# Designing a nanobody against an ASPIC/UnbV domain-containing protein

The target is an ASPIC/UnbV domain-containing protein from an Acidobacteriota bacterium.

Target sequence: MNGPAYLLRNDGGNADHWMEIKTVGRESNRDGIGARVEVRTGAERQIDEVRSGGSYLSQNDLRLHFGLGSHVMVDEVTLRWPSGRVDRLRKVPANRLIIVEEGKGLVRAQP

Starting nanobody, numbered sequentially along the chain: QVQLQESGGGLVQAGGSLRLSCAASGTTISIYYAGWYRQAPGKERELVAGIIIGDLTNYADSVKGRFTISRDNAKNTVYLQMNSLKPEDTAVYYCAVDLVFLREGEDDEDYWGQGTQVTVSS

Predicted structure:
């Protein structure tokens, strides 16, 4: 292993991938408030819940943010909706906002 | 029955280019995440590039800027254009598809090709 690669890691740039997820309910409430979202990358799992922020300023308060480290793809997103429905998305490319609709899956994505 | 057939591998000198093709039959490839993976001797299989609905793509950091994944839905085929090839790109390249959206009770659907050898000489 070459030491210069470790030094470049401290710049923080290209190694920190991410995903944001916005939910759209159908049987559940329209914003998907209460949906539990699990993101798996390799052996790692992260779980978050869509919560009302109460903020007047932005529907962006309903977006979930997941740090993915060096992973360029999420292996699986599991959505447990307030309705009780469970949906799964697989192999979702990183570094974007995805919009996921209950029962329909990935309906839109933007950088 | 879904089947994937890779083609386009071979021997090329460093700095050269190759275009891999993955032709699918038995399904419509656009409903899947289509990915190219590679495995060099003694190493684990690694993702190279993938493409999903809306032509969203992802690339391994090691190939970004040099490789381009694309698809032709009319031909039910996924391509990997590999430019500026380096000896470290030498590997068996596999095409795979994974069903993207699963509702409760649905099983995973993953399919793999048999692989095509890419050898990059110095």

All structures and outcomes here are computed predictions, and none has been tested in the laboratory.

## 1. Tyr33Gln/Val100Trp

The starting design is the first parent. Its Tyr33, in CDR1, rests against target Met73 and Lys91, while its Val100, in CDR3, shares a backbone hydrogen bond with target Arg90.

The Tyr33Gln/Val100Trp candidate is predicted to associate far less readily than the parent and is dropped. No reliable bound structure emerges, so the loss cannot be traced to either replacement.

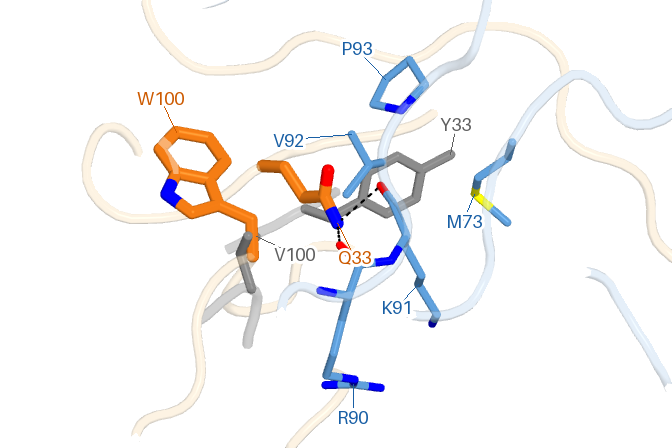
Tyr33Gln/Val100Trp near target Met73, Arg90 and Lys91, with old side chains gray, new ones orange and target residues blue. Throughout, dashed lines are the polar contacts of just the one model drawn; the text goes by what most predictions agree on, which may be fewer bonds.

## 2. Tyr33Gln

This candidate changes only the binder ring lying against target Met73 and Lys91.

With Tyr33Gln, predicted binding comes out weaker, and the parent stays. The binder cannot be placed with confidence. A flexible, polar glutamine is probably a poor substitute for a flat ring against methionine and the hydrocarbon stem of lysine.

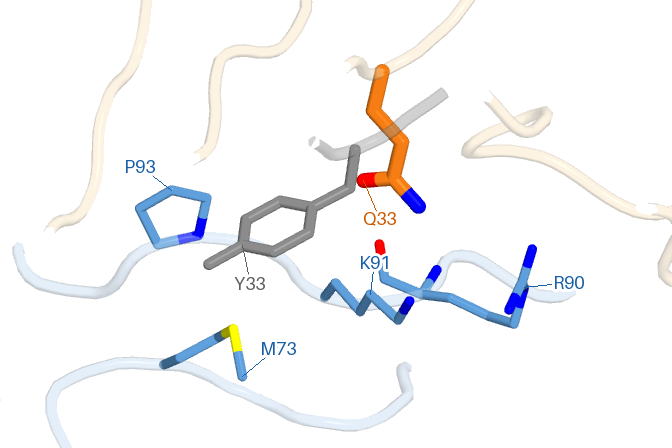
Tyr33Gln near target Met73, Arg90, Lys91 and Pro93.

## 3. Tyr33Trp

The same binder tyrosine, on target Met73 and Lys91, now becomes tryptophan.

This candidate is predicted to bind more tightly and becomes the parent. Trp33 keeps both partners, and its broader ring plausibly covers them better. Neighbors adjust too: binder Tyr32 gains contact with target Arg90, binder Leu56 trades target Arg96 for Pro93, and binder Val100 loses its backbone bond.

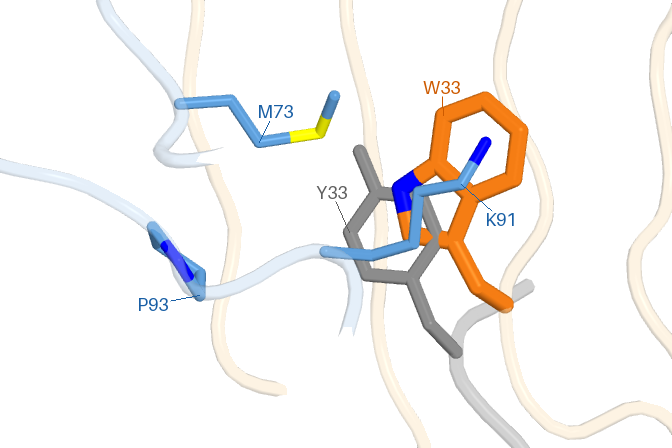
Tyr33Trp beside target Met73, Lys91 and Pro93.

## 4. Leu56Val/Asp108Leu

Binder Leu56, in CDR2, touches target Pro93 and Ala109. Binder Asp108, in CDR3, lies against target Arg90.

In this candidate, the modelled bond with the target is far weaker, and neither replacement is kept. Val56 retains only Pro93, Leu108 merely grazes Arg90, and binder Thr57 loses its backbone hydrogen bond to target Arg96. Both sites lose contact, so either could be responsible.

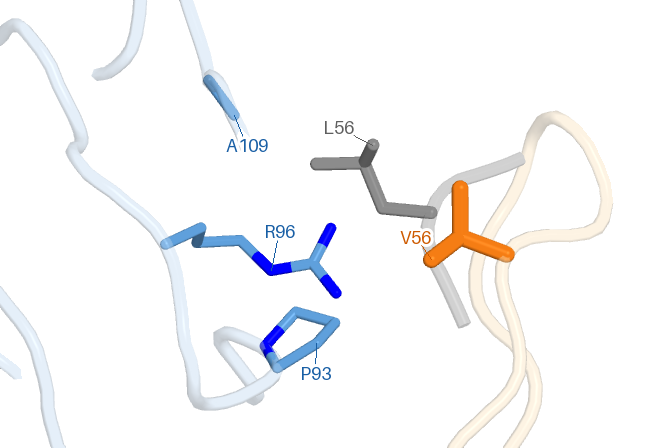
Leu56Val beside target Pro93, Arg96 and Ala109.

## 5. Arg103Lys

Binder Arg103, in CDR3, has no lasting contact with the target in this parent.

The Arg103Lys candidate is predicted to associate about as readily as the parent, which is retained. Lysine finds no stable partner either, and exchanging one free positive side chain for another presumably changes little.

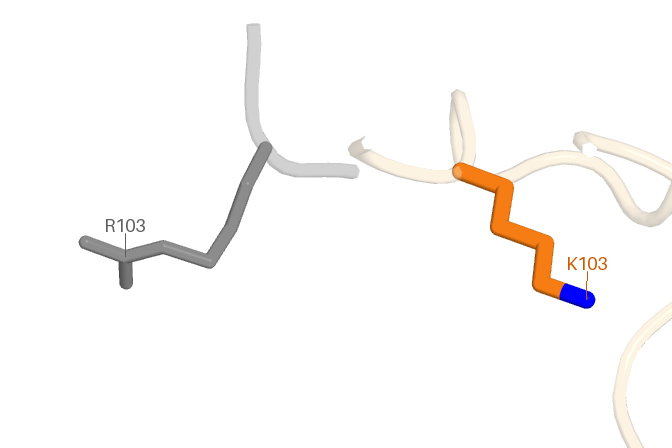
Arg103Lys, with the old binder laid onto the new pose and no target residue close enough to draw.

## 6. Leu56Val/Asp98Pro/Leu99Asp

Binder Leu56 contacts target Pro93 and Ala109. In CDR3, Asp98 forms a salt bridge with target Arg90, which binder Leu99 only brushes.

With these replacements, predicted binding comes out far weaker, and all are discarded. There is no trustworthy pose to inspect. Proline removes a charge and constrains the backbone, which may matter, but its effect is not isolated.

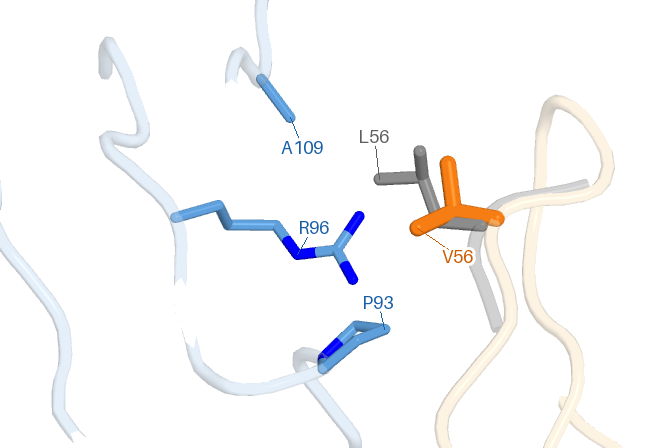
Leu56Val near target Pro93, Arg96 and Ala109, with the variant laid onto the earlier design's pose.

## 7. Ile52Glu

Binder Ile52, in CDR2, sits against target Pro93.

Given glutamate here, the binder is predicted to hold the target far more loosely, so isoleucine stays. No dependable complex is obtained. The likely problem is that a carboxylate must shed water to approach a nonpolar proline ring that offers it no hydrogen bond in return.

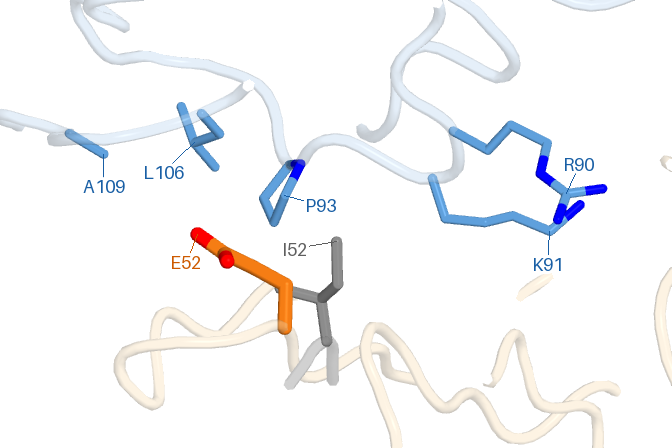
Ile52Glu near target Lys91, Pro93 and Leu106.

## 8. Asp110Trp

Binder Asp110, in CDR3, forms a salt bridge with target Lys91.

In the Asp110Trp candidate, the computed bond is far weaker, and the parent stands. Tryptophan leans on Lys91, whose salt bridge passes to binder Asp98, while binder Tyr32 loses its hold on target Arg90. A bulky neutral ring probably suits this positive patch less well than a small acid.

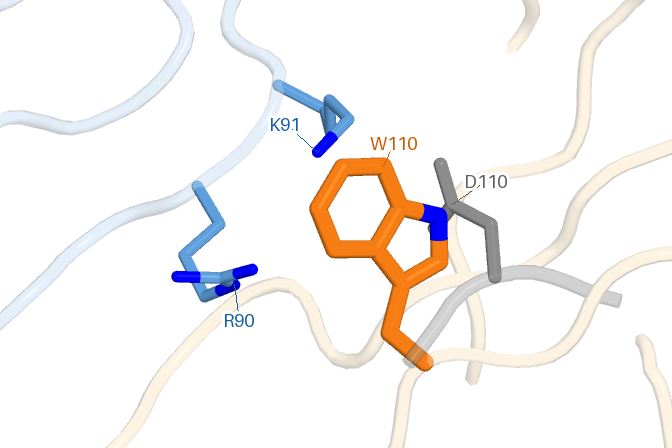
Asp110Trp beside target Arg90 and Lys91.

## 9. Gly54Phe/Leu99Lys

Binder Gly54, in CDR2, makes no persistent contact, and binder Leu99 hardly reaches target Arg90.

This candidate is predicted to associate more readily and becomes the parent. The pose shifts: Phe54 lies across target Leu106, Val107 and Arg108, and Lys99 makes a backbone hydrogen bond to Arg90. Binder Tyr37 also bonds to target Lys91, and binder Ile53 meets target Leu106. The added nonpolar contact is a plausible cause, though the two replacements cannot be credited separately.

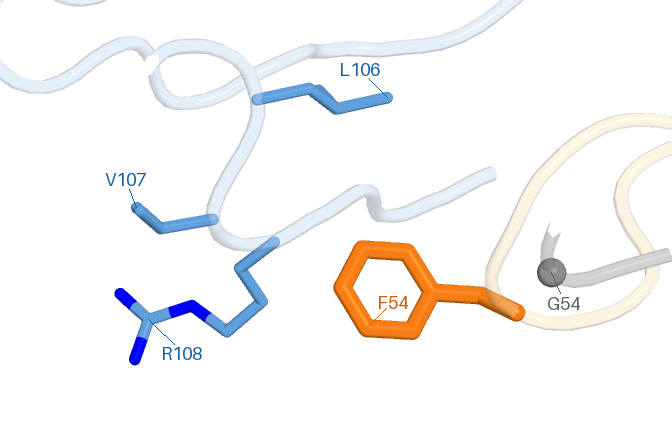
Gly54Phe beside target Leu106, Val107 and Arg108.

## 10. Tyr59Phe/Asp98Pro/Glu104Asp

Binder Tyr59, in CDR2, skims target Val72. In CDR3, Asp98 forms salt bridges with target Arg90 and Lys91, and Glu104 pairs its backbone with target Val86.

With these replacements, predicted binding comes out far weaker, and none is kept. Asp104 preserves the pairing and Phe59 gives up only a marginal contact, but Pro98 loses both salt bridges. That makes proline the leading suspect, without proving it.

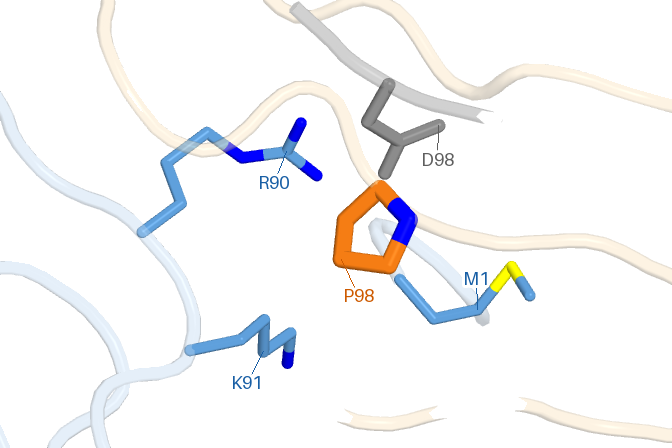
Asp98Pro near target Met1, Arg90 and Lys91.

## 11. Leu102Val

Binder Leu102, in CDR3, pairs its backbone with target Arg88 and rests against both Arg88 and Arg90.

Carrying valine, the binder is predicted to hold the target much as the parent does, and leucine stays. Val102 loses Arg90 but keeps both interactions with Arg88, suggesting that the longer reach adds little.

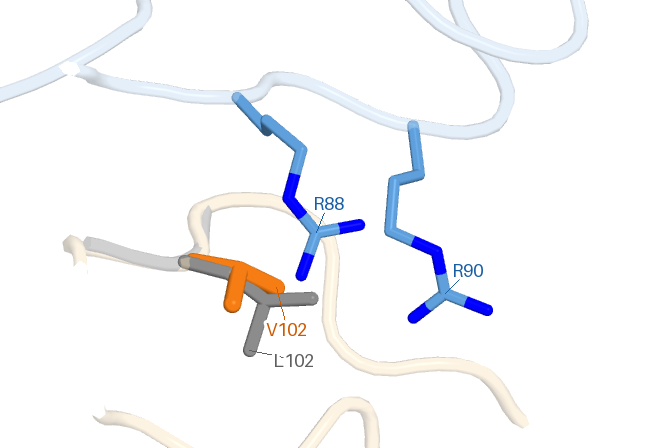
Leu102Val beside target Arg88 and Arg90.

## 12. Trp33Arg/Leu56Arg/Thr57Tyr

Binder Trp33 covers target Met73 and Lys91. In CDR2, Leu56 touches target Arg96 and Ala109, and Thr57 makes a backbone hydrogen bond to that arginine.

In this candidate, the modelled bond is far weaker, and the parent is retained. The pose moves, leaving binder Arg33 near target Arg90, binder Arg56 near target Arg96, and Tyr57 without a steady partner. Charge repulsion and lost contact with Met73 probably outweigh the new hydrogen bonds from Arg33 to the target backbone.

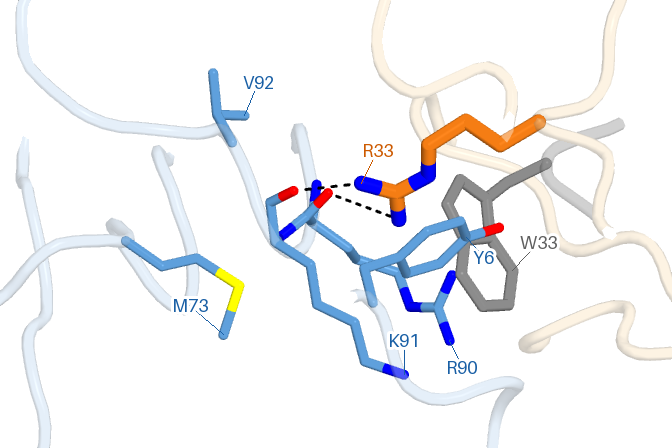
Trp33Arg near target Tyr6, Met73, Arg90 and Lys91.

## 13. Phe54Gly/Leu56Trp/Arg103Gln

Binder Phe54 spans target Leu106 to Arg108, and binder Leu56 touches target Arg96 and Ala109. Binder Arg103 now bonds to the backbone of target Gly103, close to positive target Arg85.

This candidate is predicted to associate less readily and is dropped. Gln103 keeps the hydrogen bond, Gly54 makes no lasting contact, and Trp56 reaches Leu106, Arg108 and Ala109. A ring at position 56 may not make up for the one removed from 54.

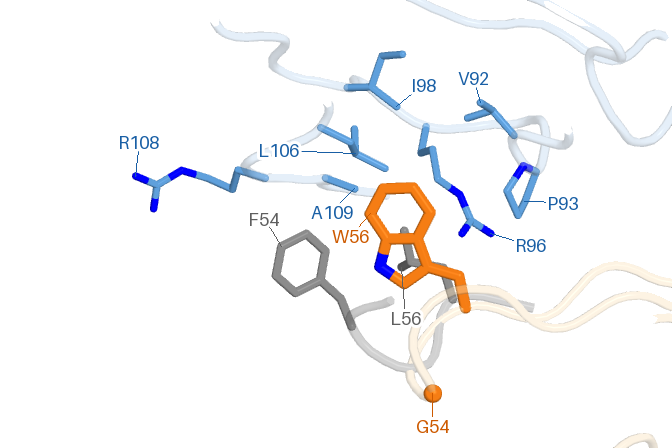
Phe54Gly/Leu56Trp near target Arg96, Leu106, Arg108 and Ala109.

## 14. Asn58Leu/Asp98Thr/Asp110Glu

Binder Asn58, in CDR2, contacts target Val72, Met73 and Pro93. Binder Asp98 and Asp110 both form salt bridges with target Arg90, and Asp98 has another with target Lys91.

With these replacements, predicted binding comes out weaker, and the parent stays. Leu58 loses Val72, Thr98 offers Arg90 an uncharged hydrogen bond, and Glu110 finds no stable partner. Lost charge pairing is a reasonable explanation, although Leu58 may contribute.

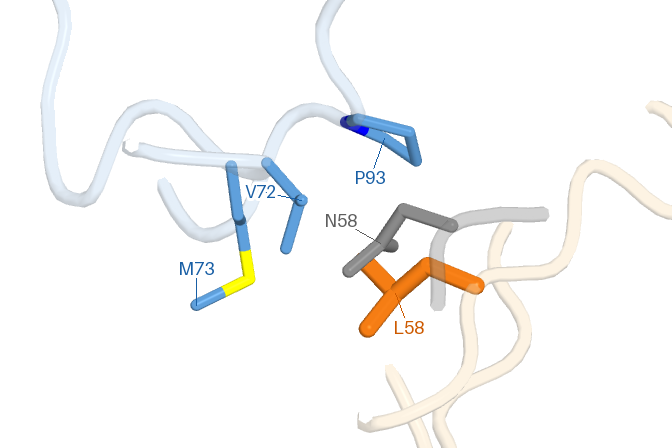
Asn58Leu beside target Val72, Met73 and Pro93.

## 15. Trp33Tyr/Lys99Leu

Two binder positions return to their starting residues: Trp33, which covers target Met73 and Lys91, and Lys99, which makes a backbone hydrogen bond to target Arg90.

This candidate is predicted to bind more loosely and is set aside. Tyr33 keeps the same partners, while Leu99 loses contact. The result fits the earlier preference for tryptophan but leaves the contribution of Lys99 unresolved.

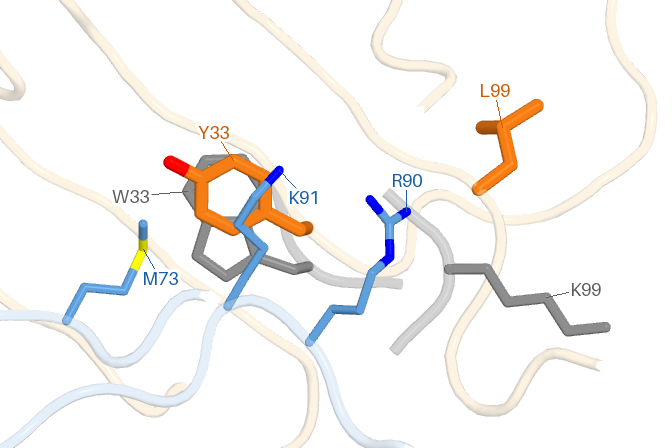
Trp33Tyr/Lys99Leu near target Met73, Arg90 and Lys91.

## 16. Arg103Lys

In the current parent, binder Arg103 bonds to the backbone of target Gly103 and lies near target Arg85.

In the Arg103Lys candidate, the computed bond with the target is about as strong as in the parent, which stays. Lysine only brushes target Val86, Asp87 and Gly103. Losing a hydrogen bond may be offset by easing repulsion, or both may be minor.

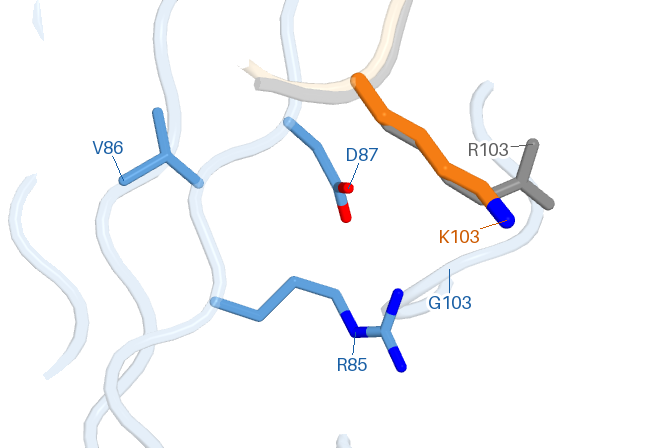
Arg103Lys near target Arg85, Val86, Asp87 and Gly103.

## 17. Ile53Lys/Arg103Lys/Asp108Thr

Binder Ile53, in CDR2, touches target Leu106, and binder Arg103 bonds to target Gly103. Binder Asp108 forms a salt bridge with target Arg88 and rests on target Arg90.

This candidate is predicted to associate more readily and becomes the parent. Lys53 still touches Leu106 and adds a hydrogen bond to its backbone, Lys103 makes only glancing contacts, and Thr108 stays on Arg90. The salt bridges of binder positions 108 and 110 disappear. Since Arg103Lys alone changes little, the gain probably involves position 53 or 108, perhaps through the new hydrogen bond.

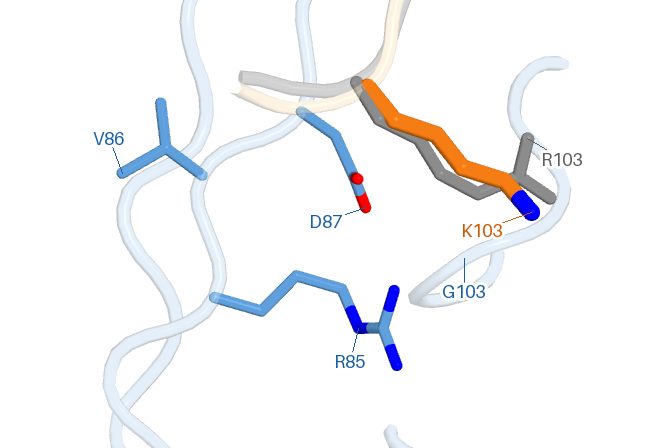
Arg103Lys beside target Arg85, Val86, Asp87 and Gly103.

## 18. Leu102Val

Binder Leu102 still pairs with the backbone of target Arg88 and lies against Arg88 and Arg90.

With Leu102Val, predicted binding comes out about equal to the parent's, and the replacement is not kept. Valine again retains Arg88 and loses Arg90. That arginine gains bonds to binder Lys99 and Asp110 while losing its salt bridge to binder Asp98, changes that may roughly cancel.

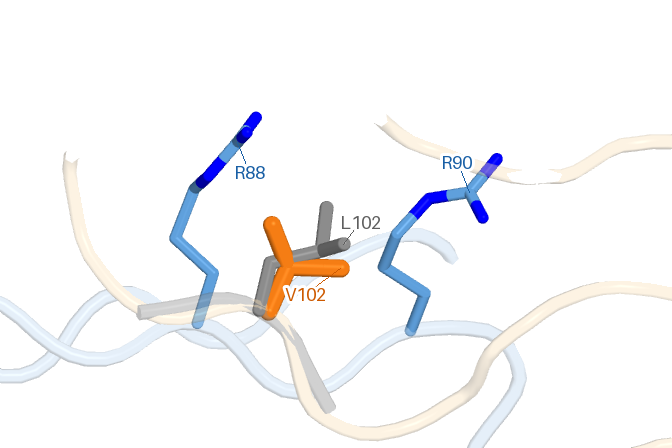
Leu102Val near target Arg88 and Arg90.

## The resulting design

Candidate 17 is the best overall. It carries Tyr33Trp/Ile53Lys/Gly54Phe/Leu99Lys/Arg103Lys/Asp108Thr, has a confidently modelled interface, and is predicted to bind far better than the starting nanobody.

Final sequence: QVQLQESGGGLVQAGGSLRLSCAASGTTISIYWAGWYRQAPGKERELVAGIIKFDLTNYADSVKGRFTISRDNAKNTVYLQMNSLKPEDTAVYYCAVDKVFLKEGEDTEDYWGQGTQVTVSS

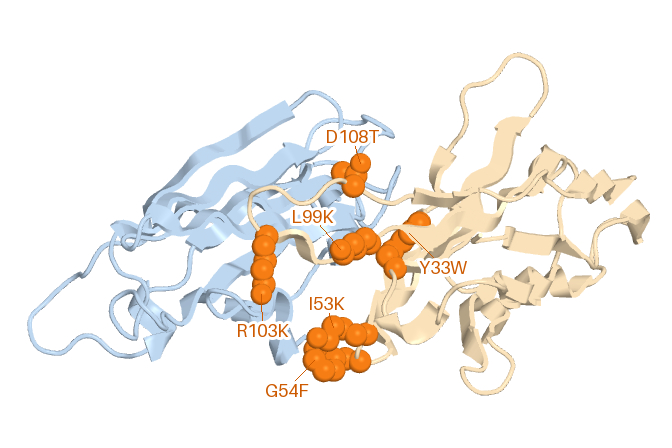
The whole final complex, with the target pale blue, the binder pale orange and side chains that differ from the start as orange spheres.

## What this target wants from a binder

The predictions favor a large aromatic residue at binder position 33, against target Met73 and Lys91: tryptophan outperforms tyrosine, which outperforms glutamine. They also favor nonpolar Ile52 on target Pro93. Evidence from combined replacements supports binder Lys53 and Phe54 around target Leu106, and binder Leu56 and Thr57 at target Arg96.

In the favored design, CDR3 runs along a target strand, with binder Val100, Leu102 and Glu104 pairing their backbones with target Arg90, Arg88 and Val86. Binder Phe101, never varied, nestles against target Leu89 and its neighbors. Binder position 102 accepts leucine or valine, and 103 accepts arginine or lysine. Aspartates are favored at binder positions 98 and 110, near target Arg90 and Lys91, whereas 108 can do without its charge.

The predictions argue against glutamate at binder position 52 and tryptophan at 110. Less certainly, because these come only in combinations, they also discourage proline at 98, valine at 56, and arginine at 33 or 56, where it faces the target's own positive charges.